Designing a nanobody against an Oleiphilus HPt domain-containing protein

The target, an HPt domain-containing protein from unclassified Oleiphilus: MSDQTSESQCIDMDKLTETFMNNMDIVKQVLSSFKGSFVTFEEEFLNAQQQGDTELMSRLAHGLKGSAGNIRASSLSAKAADLQHKIDLGEAPGLLAEEVISGLAALICEIDAVTTG

The starting binder, a nanobody (VHH): QVQLQESGGGLVQAGGSLRLSCTASGRTDSIYAMGWFRQAPGKDREFVAAIEWSSGRTDNAGSVKGRFTISRDNAKNTVYLQMNSLKPEDTAVYYCAAAVMQLGEFNYVYVYWGQGTQVTVSS

Predicted structure:
């Protein structure tokens, strides 16, 4: 209700925490593992795009879609799904790739904020 | 919570075989995958093998491919590592691990770990 500025909030932390029975140590381990796996996503995706490797681009988007969904980052998951679909149709990623990369950067910042002690 | 108990380690001569077991107890309904890792003295822990709990699909590190086989018995909440054609470089503490989430194909978040079992391969 008071979340008018929550457009930058990437993770449904209530759902994620509930998934792991309120064990915050596990939640932080899961989020840290996500960051470790996806901190290089932008570099890998742009390299794949430069090489014309549309199969790798699709696999990268697919991986992000699934993993973002698993940590309850549903907006980024949906954008990654749209990106994968566009690539699979043979279309240039365009602005959608920029939106996914920007959303991932924001998500990683949120993860840093949750996991920093 | 999940507790993991390894067994089956020991001393064996090069070329021999051992079978490791790892039994999970507690809240095992949350397990996505089980894996084996190993750590030799002064080295980083390294991946050995993994098995997806529901599908039974497996993956092995290149260094053990063709020699080690991971398998599972879901009814006993147990995974096994059959180690054949053992070499002195396989000497390490072997750890069982359980993953609670998948981040990609054979890319799991391992959060539960056993205490380890020593495997020593003499030449």
């Amino acid at each position: 209700m008071s979340d008018q500025t929550s457009e930058s909030q990437c993770i449904d932390m209530d759902k994620l925490t509930e998934t792991f029975m309120n064990n915050m140590d596990i939640v932080k381990q899961v989020l840290s593992s996500f960051k470790g796996s996806f901190v290089t996503f932008e570099e890998e995706f742009l390299n794949a795009q430069q090489q014309g490797d549309t199969e790798l681009m699709s696999r990268l988007a697919h991986g992000l879609k699934g993993s973002a969904g698993n940590i309850r980052a549903s907006s980024l998951s949906a954008k990654a799904a749209d990106l994968q679909h566009k690539i699979d149709l043979g279309e240039a990623p365009g602005l959608l790739a920029e939106e996914v990369i920007s959303g991932l950067a924001a998500l990683i910042c949120e993860i840093d904020a949750v996991t920093t002690g | 919570q999940v507790q993991l108990q390894e067994s089956g380690g020991g001393l064996v001569q090069a070329g021999g075989s051992l079978r490791l077991s790892c039994t999970a107890s507690g809240r095992t309904d949350s397990i996505y995958a089980m894996g084996w890792f190993r750590q030799a003295p002064g080295k980083d822990r390294e991946f050995v093998a993994a098995i997806e709990w529901s599908s039974g699909r497996t993956d092995n590190a290149g260094s053990v491919k063709g020699r080690f086989t991971i398998s599972r018995d879901n009814a006993k909440n147990t995974v096994y590592l059959q180690m054949n054609s053992l070499k002195p470089e396989d000497t390490a503490v072997y750890y069982c691990a359980a993953a609670v989430m998948q981040l990609g194909e054979f890319n799991y978040v391992y959060v539960y770990w056993g205490q380890g079992t020593q495997v020593t391969v003499s030449s």

The site was mostly helical, and the binder approached it chiefly through its CDR3 loop. With each chain numbered sequentially, binder V100 and M101 lay against target F20, and M101 also reached target V30, N70 and I71. Binder L103, V109, V111 and Y112 covered the target stretch from I26 to F34, with hydrogen bonds to target S37, S67 and N70 nearby. From CDR1, R27 met the target loop residue M21.

All structures and binding effects were predicted by computation, and none was measured. Each design was compared with the parent sequence, meaning the best found up to that point.

1. Incorporating L103->Q, V109->F, V111->T and Y112->R was predicted to reduce affinity sharply. The original side chains had covered target I26, Q29, V30, S33 and F34, whereas the variant could not be placed reliably. Making much of this face polar may have cost it hydrophobic burial.

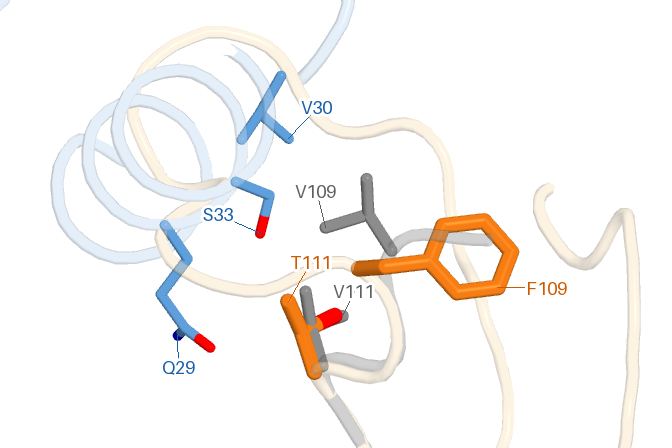
V109->F and V111->T overlaid on the parent pose near target Q29, V30 and S33, with old side chains gray, new ones orange and target residues blue. Throughout, dashed lines are the polar contacts of just the one model drawn; the discussion ignores those that don't recur across predictions.

2. Applied to the parent sequence, V100->I and M101->L strongly disfavored predicted binding. Both original residues had rested on target F20, and no dependable pose remained. Since the substitutions preserved hydrophobicity, shape probably mattered: branched leucine may not have fitted where flexible methionine did.

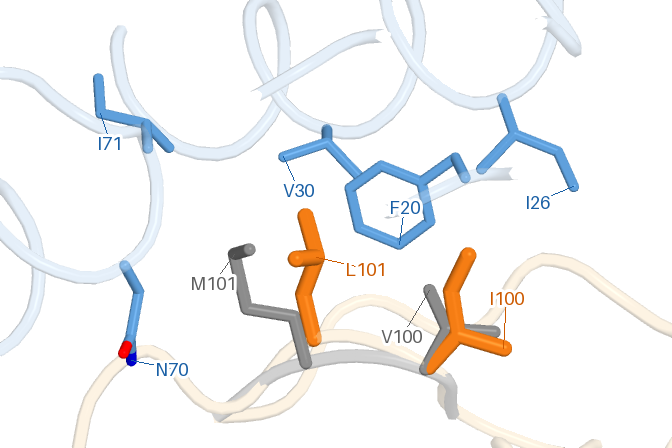
M101->L and V100->I overlaid on the parent pose near target F20, V30, N70 and I71.

3. In the Q102->N, V109->A variant, modelled binding was weaker than in the parent sequence. Binder Q102 had hydrogen-bonded to target N70 through backbone, and V109 had touched target V30 and S33. Alanine may have left a gap, although the new pose was uncertain.

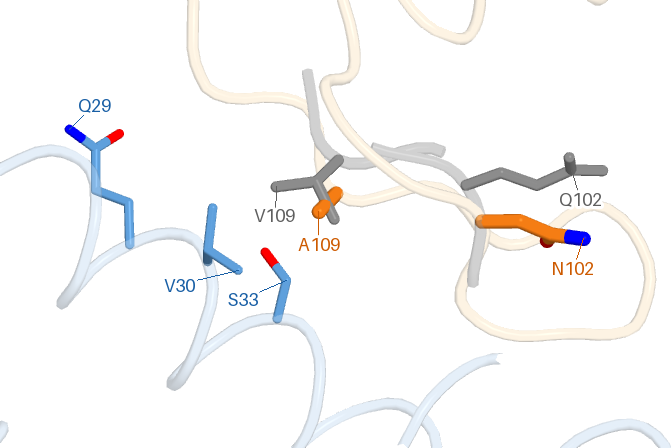
V109->A and Q102->N with target Q29, V30 and S33.

4. For binding to the target, N107->D with Y112->L was computed to be detrimental. The substitutions put a charge on the hydrogen-bond partner of target S37 and removed the ring lying on target I26. Either could have been responsible, and no reliable pose distinguished them.

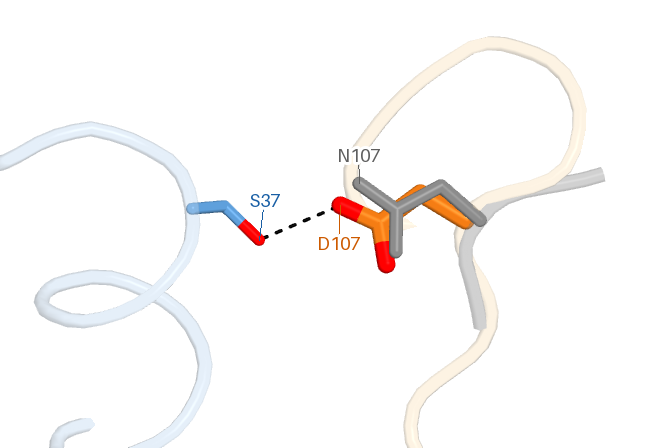
N107->D beside target S37.

5. The design carrying L103->E and G104->P was a large predicted regression from the parent sequence. Binder L103 had lain on target S33 and F34, with a backbone hydrogen bond to target S67, which G104 grazed. The new pose was unresolved, but burying a carboxylate or stiffening the loop could have been costly.

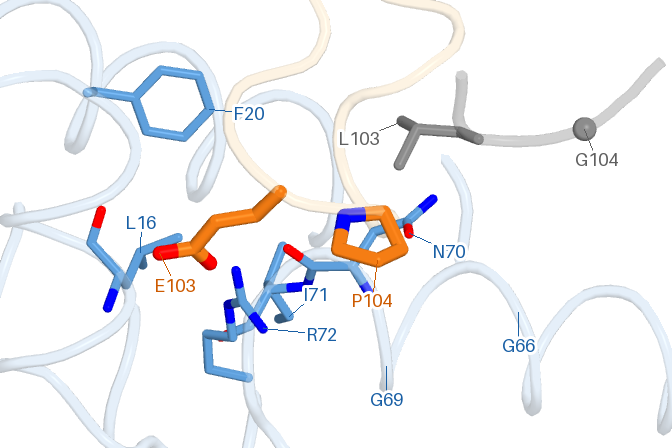
L103->E and G104->P overlaid on the parent pose near target G66, G69, N70 and I71.

6. Introducing L103->R and N107->L was predicted to lower affinity greatly. Arginine brought charge to the position facing target F34, and leucine could not supply asparagine's hydrogen bond to target S37. These were only possible causes, since the variant had no trustworthy placement.

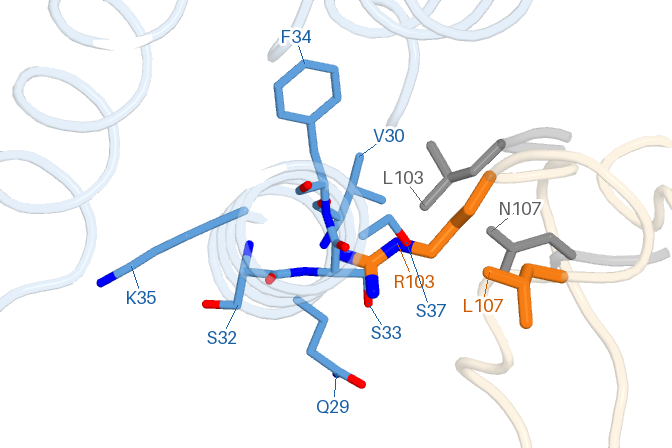
L103->R and N107->L overlaid on the parent pose near target S33, F34 and S37.

7. Made together in the parent sequence, V100->Y, V109->P, V111->F and Y112->R heavily disfavored modelled binding. The contacts with target F20, I26, Q29, V30 and S33 gave way to an uncertain pose. Bulky rings in place of compact valines, a constrained backbone and a new charge were all plausible liabilities.

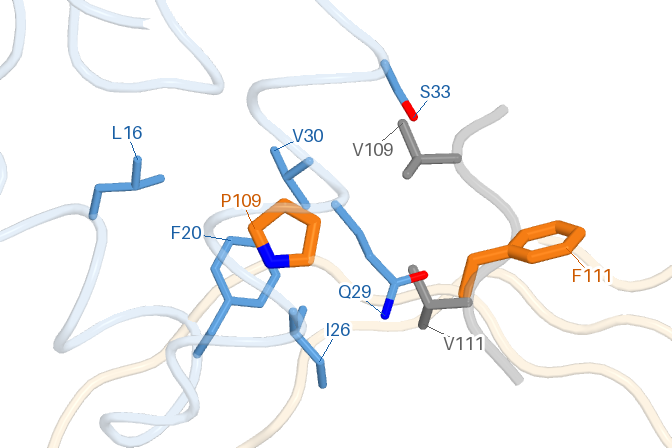
V109->P and V111->F overlaid on the parent pose near target I26, Q29, V30 and S33.

8. In the S30->L, L103->F variant, predicted binding was stronger than in the parent sequence. Binder F103 kept leucine's contacts with target S33 and F34, added V30 and I71, and packed against S67 in place of the backbone hydrogen bond. The ring apparently filled this hydrophobic patch more fully. However, binder L30 also brushed target T19 and binder Q1 reached target M21, so the credit could not be assigned. This design became the parent.

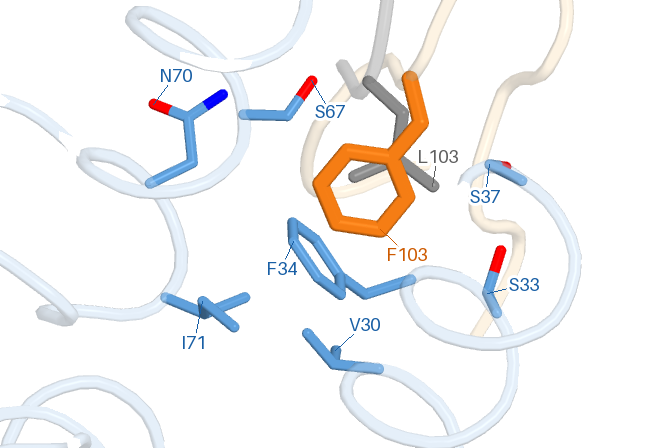
L103->F among target V30, S33, F34, S67 and I71.

9. As far as binding went, V109->I with Y110->L was predicted to be highly detrimental. Binder V109 had rested on target V30 and S33, while Y110 only skimmed target Q29. No reliable pose emerged, and the old contacts did not explain so large a loss.

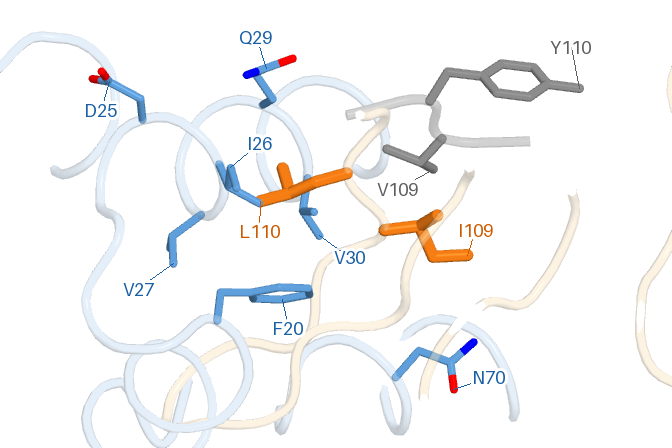
V109->I and Y110->L overlaid on the parent pose near target I26, Q29 and V30.

10. The pair L30->N and Y112->N marked a steep computed decline from the parent sequence. Neither asparagine held a steady contact, so the light touch on target T19 and the packing on target I26 both vanished. Small polar amides were probably poor replacements for these larger, less polar surfaces.

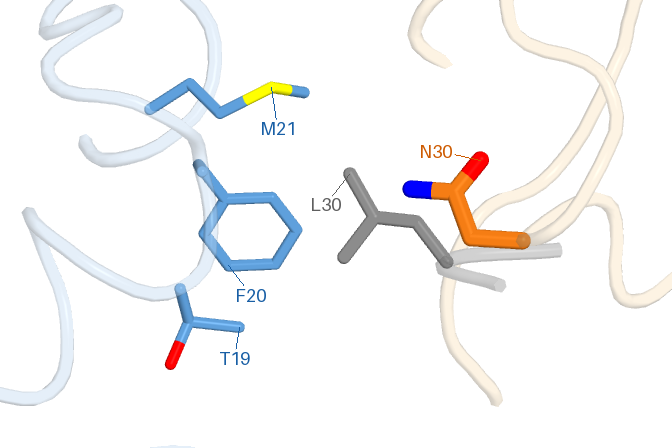
L30->N with target T19, F20 and M21.

11. Incorporating R27->Y, L30->I, V100->L and F103->Y was expected to reduce affinity severely. The parent's contacts here, from target M21 and F20 to the patch around F34, could no longer be assigned. Tyrosine's hydroxyl may have been hard to bury at position 103, but its effect was not isolated.

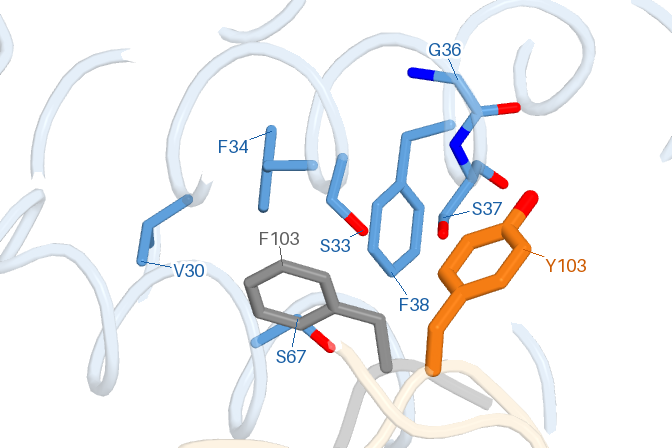
F103->Y overlaid on the parent pose near target V30, F34, F38 and S67.

12. Applied to the parent sequence, R27->K, L30->I, F103->L and V111->F disfavored predicted binding. Binder K27 retained target M21, I30 reached target F20, F111 added target D25, and contacts with target Q29 grew. Conversely, L103 lost target V30 and I71, and binder Q1 left M21. Gains at the edge seemingly failed to offset a less filled center.

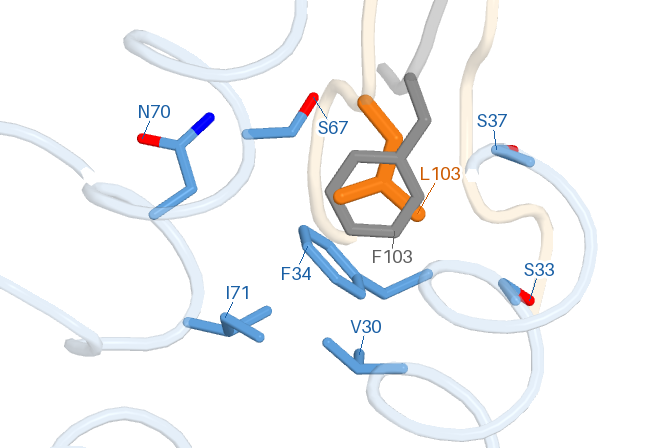
F103->L among target V30, S33, F34, S67 and I71.

13. In the R27->Y, L30->F variant, computed binding was weaker than in the parent sequence. Binder Y27 still lay on target M21, and F30 still only grazed target T19. The rings thus gained no new partners, while binder Q1 lost M21, which may have contributed.

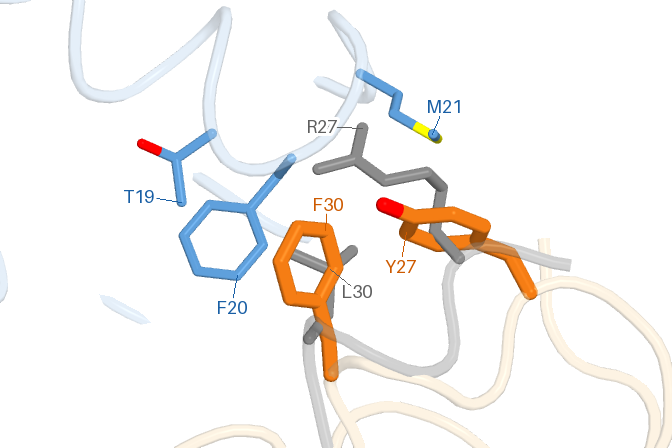
L30->F and R27->Y with target T19, F20 and M21.

14. For target binding, M101->Q with Y112->I was modelled as very detrimental. Methionine had packed against target V30 and N70, and tyrosine against target I26. The variant's placement was doubtful, but a polar amide beside V30 or loss of the ring could have impaired packing.

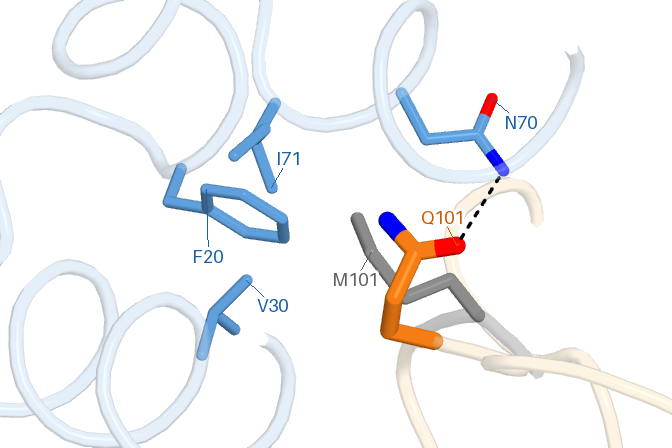
M101->Q with target F20, V30, N70 and I71.

15. The design carrying F106->G and N107->V was a predicted improvement on the parent sequence. Binder position 106 made no steady contact before or after, and V107 traded the hydrogen bond to target S37 for a glancing touch. These contacts did not explain the gain, though glycine may have relaxed the loop. Both substitutions were carried forward.

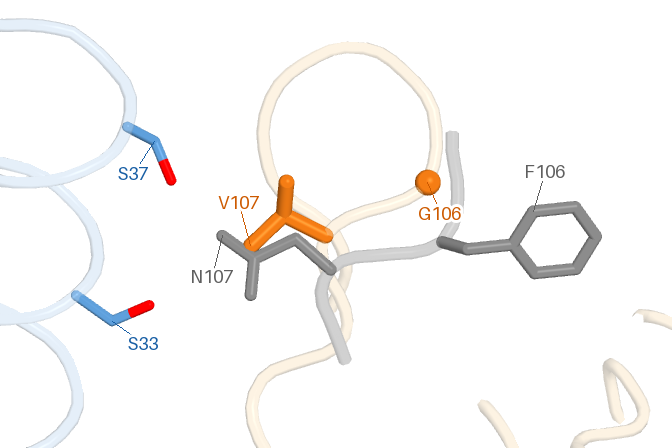
N107->V and F106->G with target S33 and S37.

16. Introducing R27->A, G104->T, Y110->Q and Y112->A was predicted to cut affinity sharply. The alanines removed side chains that had covered target M21 and I26, and glutamine replaced a ring near target Q29. Threonine may also have disturbed the backbone hydrogen bond between G104 and target S67. No dependable pose was available to separate these effects.

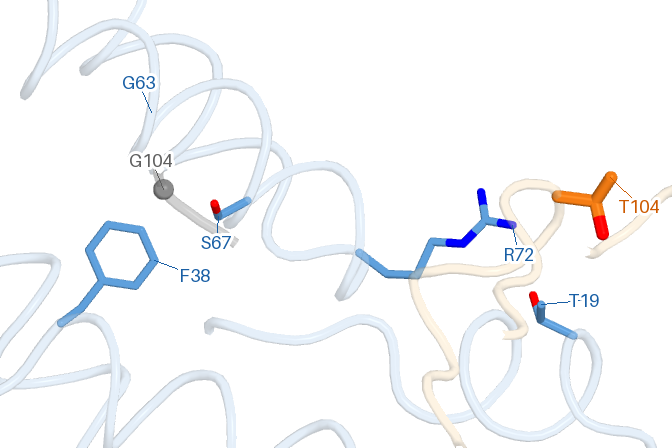
G104->T overlaid on the parent pose near target F38, G63 and S67.

17. Made together in the parent sequence, Q102->S, E105->P, V107->N and V109->Q favored predicted binding. Binder S102 kept the backbone hydrogen bond to target N70, N107 restored the bond to target S37, and Q109 exchanged valine's packing for a hydrogen bond to target S33. Binder Y110 gained a backbone bond to target Q29. Better pairing with these polar groups may have outweighed losing E105's salt bridge to target R59 and G104's bond to target S67. The substitutions were retained.

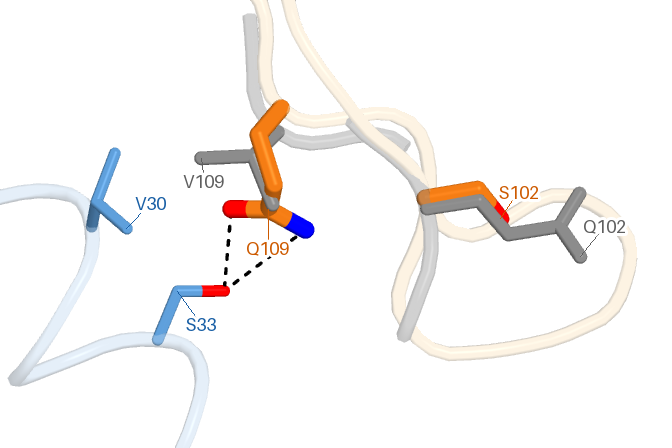
Q102->S and V109->Q with target V30 and S33.

Design 17 was the best overall, with a confidently modelled interface and far better predicted binding than the start. Its net substitutions were S30->L, Q102->S, L103->F, E105->P, F106->G and V109->Q.

The final sequence: QVQLQESGGGLVQAGGSLRLSCTASGRTDLIYAMGWFRQAPGKDREFVAAIEWSSGRTDNAGSVKGRFTISRDNAKNTVYLQMNSLKPEDTAVYYCAAAVMSFGPGNYQYVYWGQGTQVTVSS

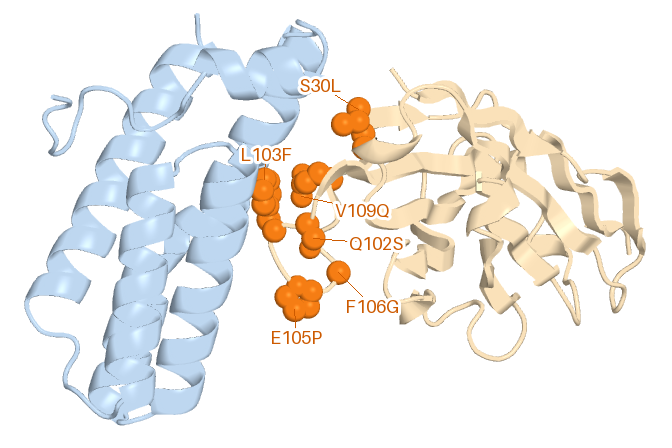
The final complex, with the target pale blue, the binder pale orange and side chains differing from the start as orange spheres.

Although no substitution was tested alone, the predictions favored a hydrophobic CDR3 center with polar neighbors. Phenylalanine at binder position 103 finally spanned target V30, S33, F34, F38, S67 and I71. Compact V100 and flexible M101 covered target F20, V111 and aromatic Y112 covered target I26, and R27 lay on target M21. Amides at binder positions 107 and 109 suited target S37 and S33, although valine also served at each, while positions 102 and 110 took part in backbone hydrogen bonds. The predictions disfavored designs with charged or polar groups at 103, proline or threonine in place of G104, or any tested replacement of R27, V100, M101, Y110, V111 or Y112, even a conservative one.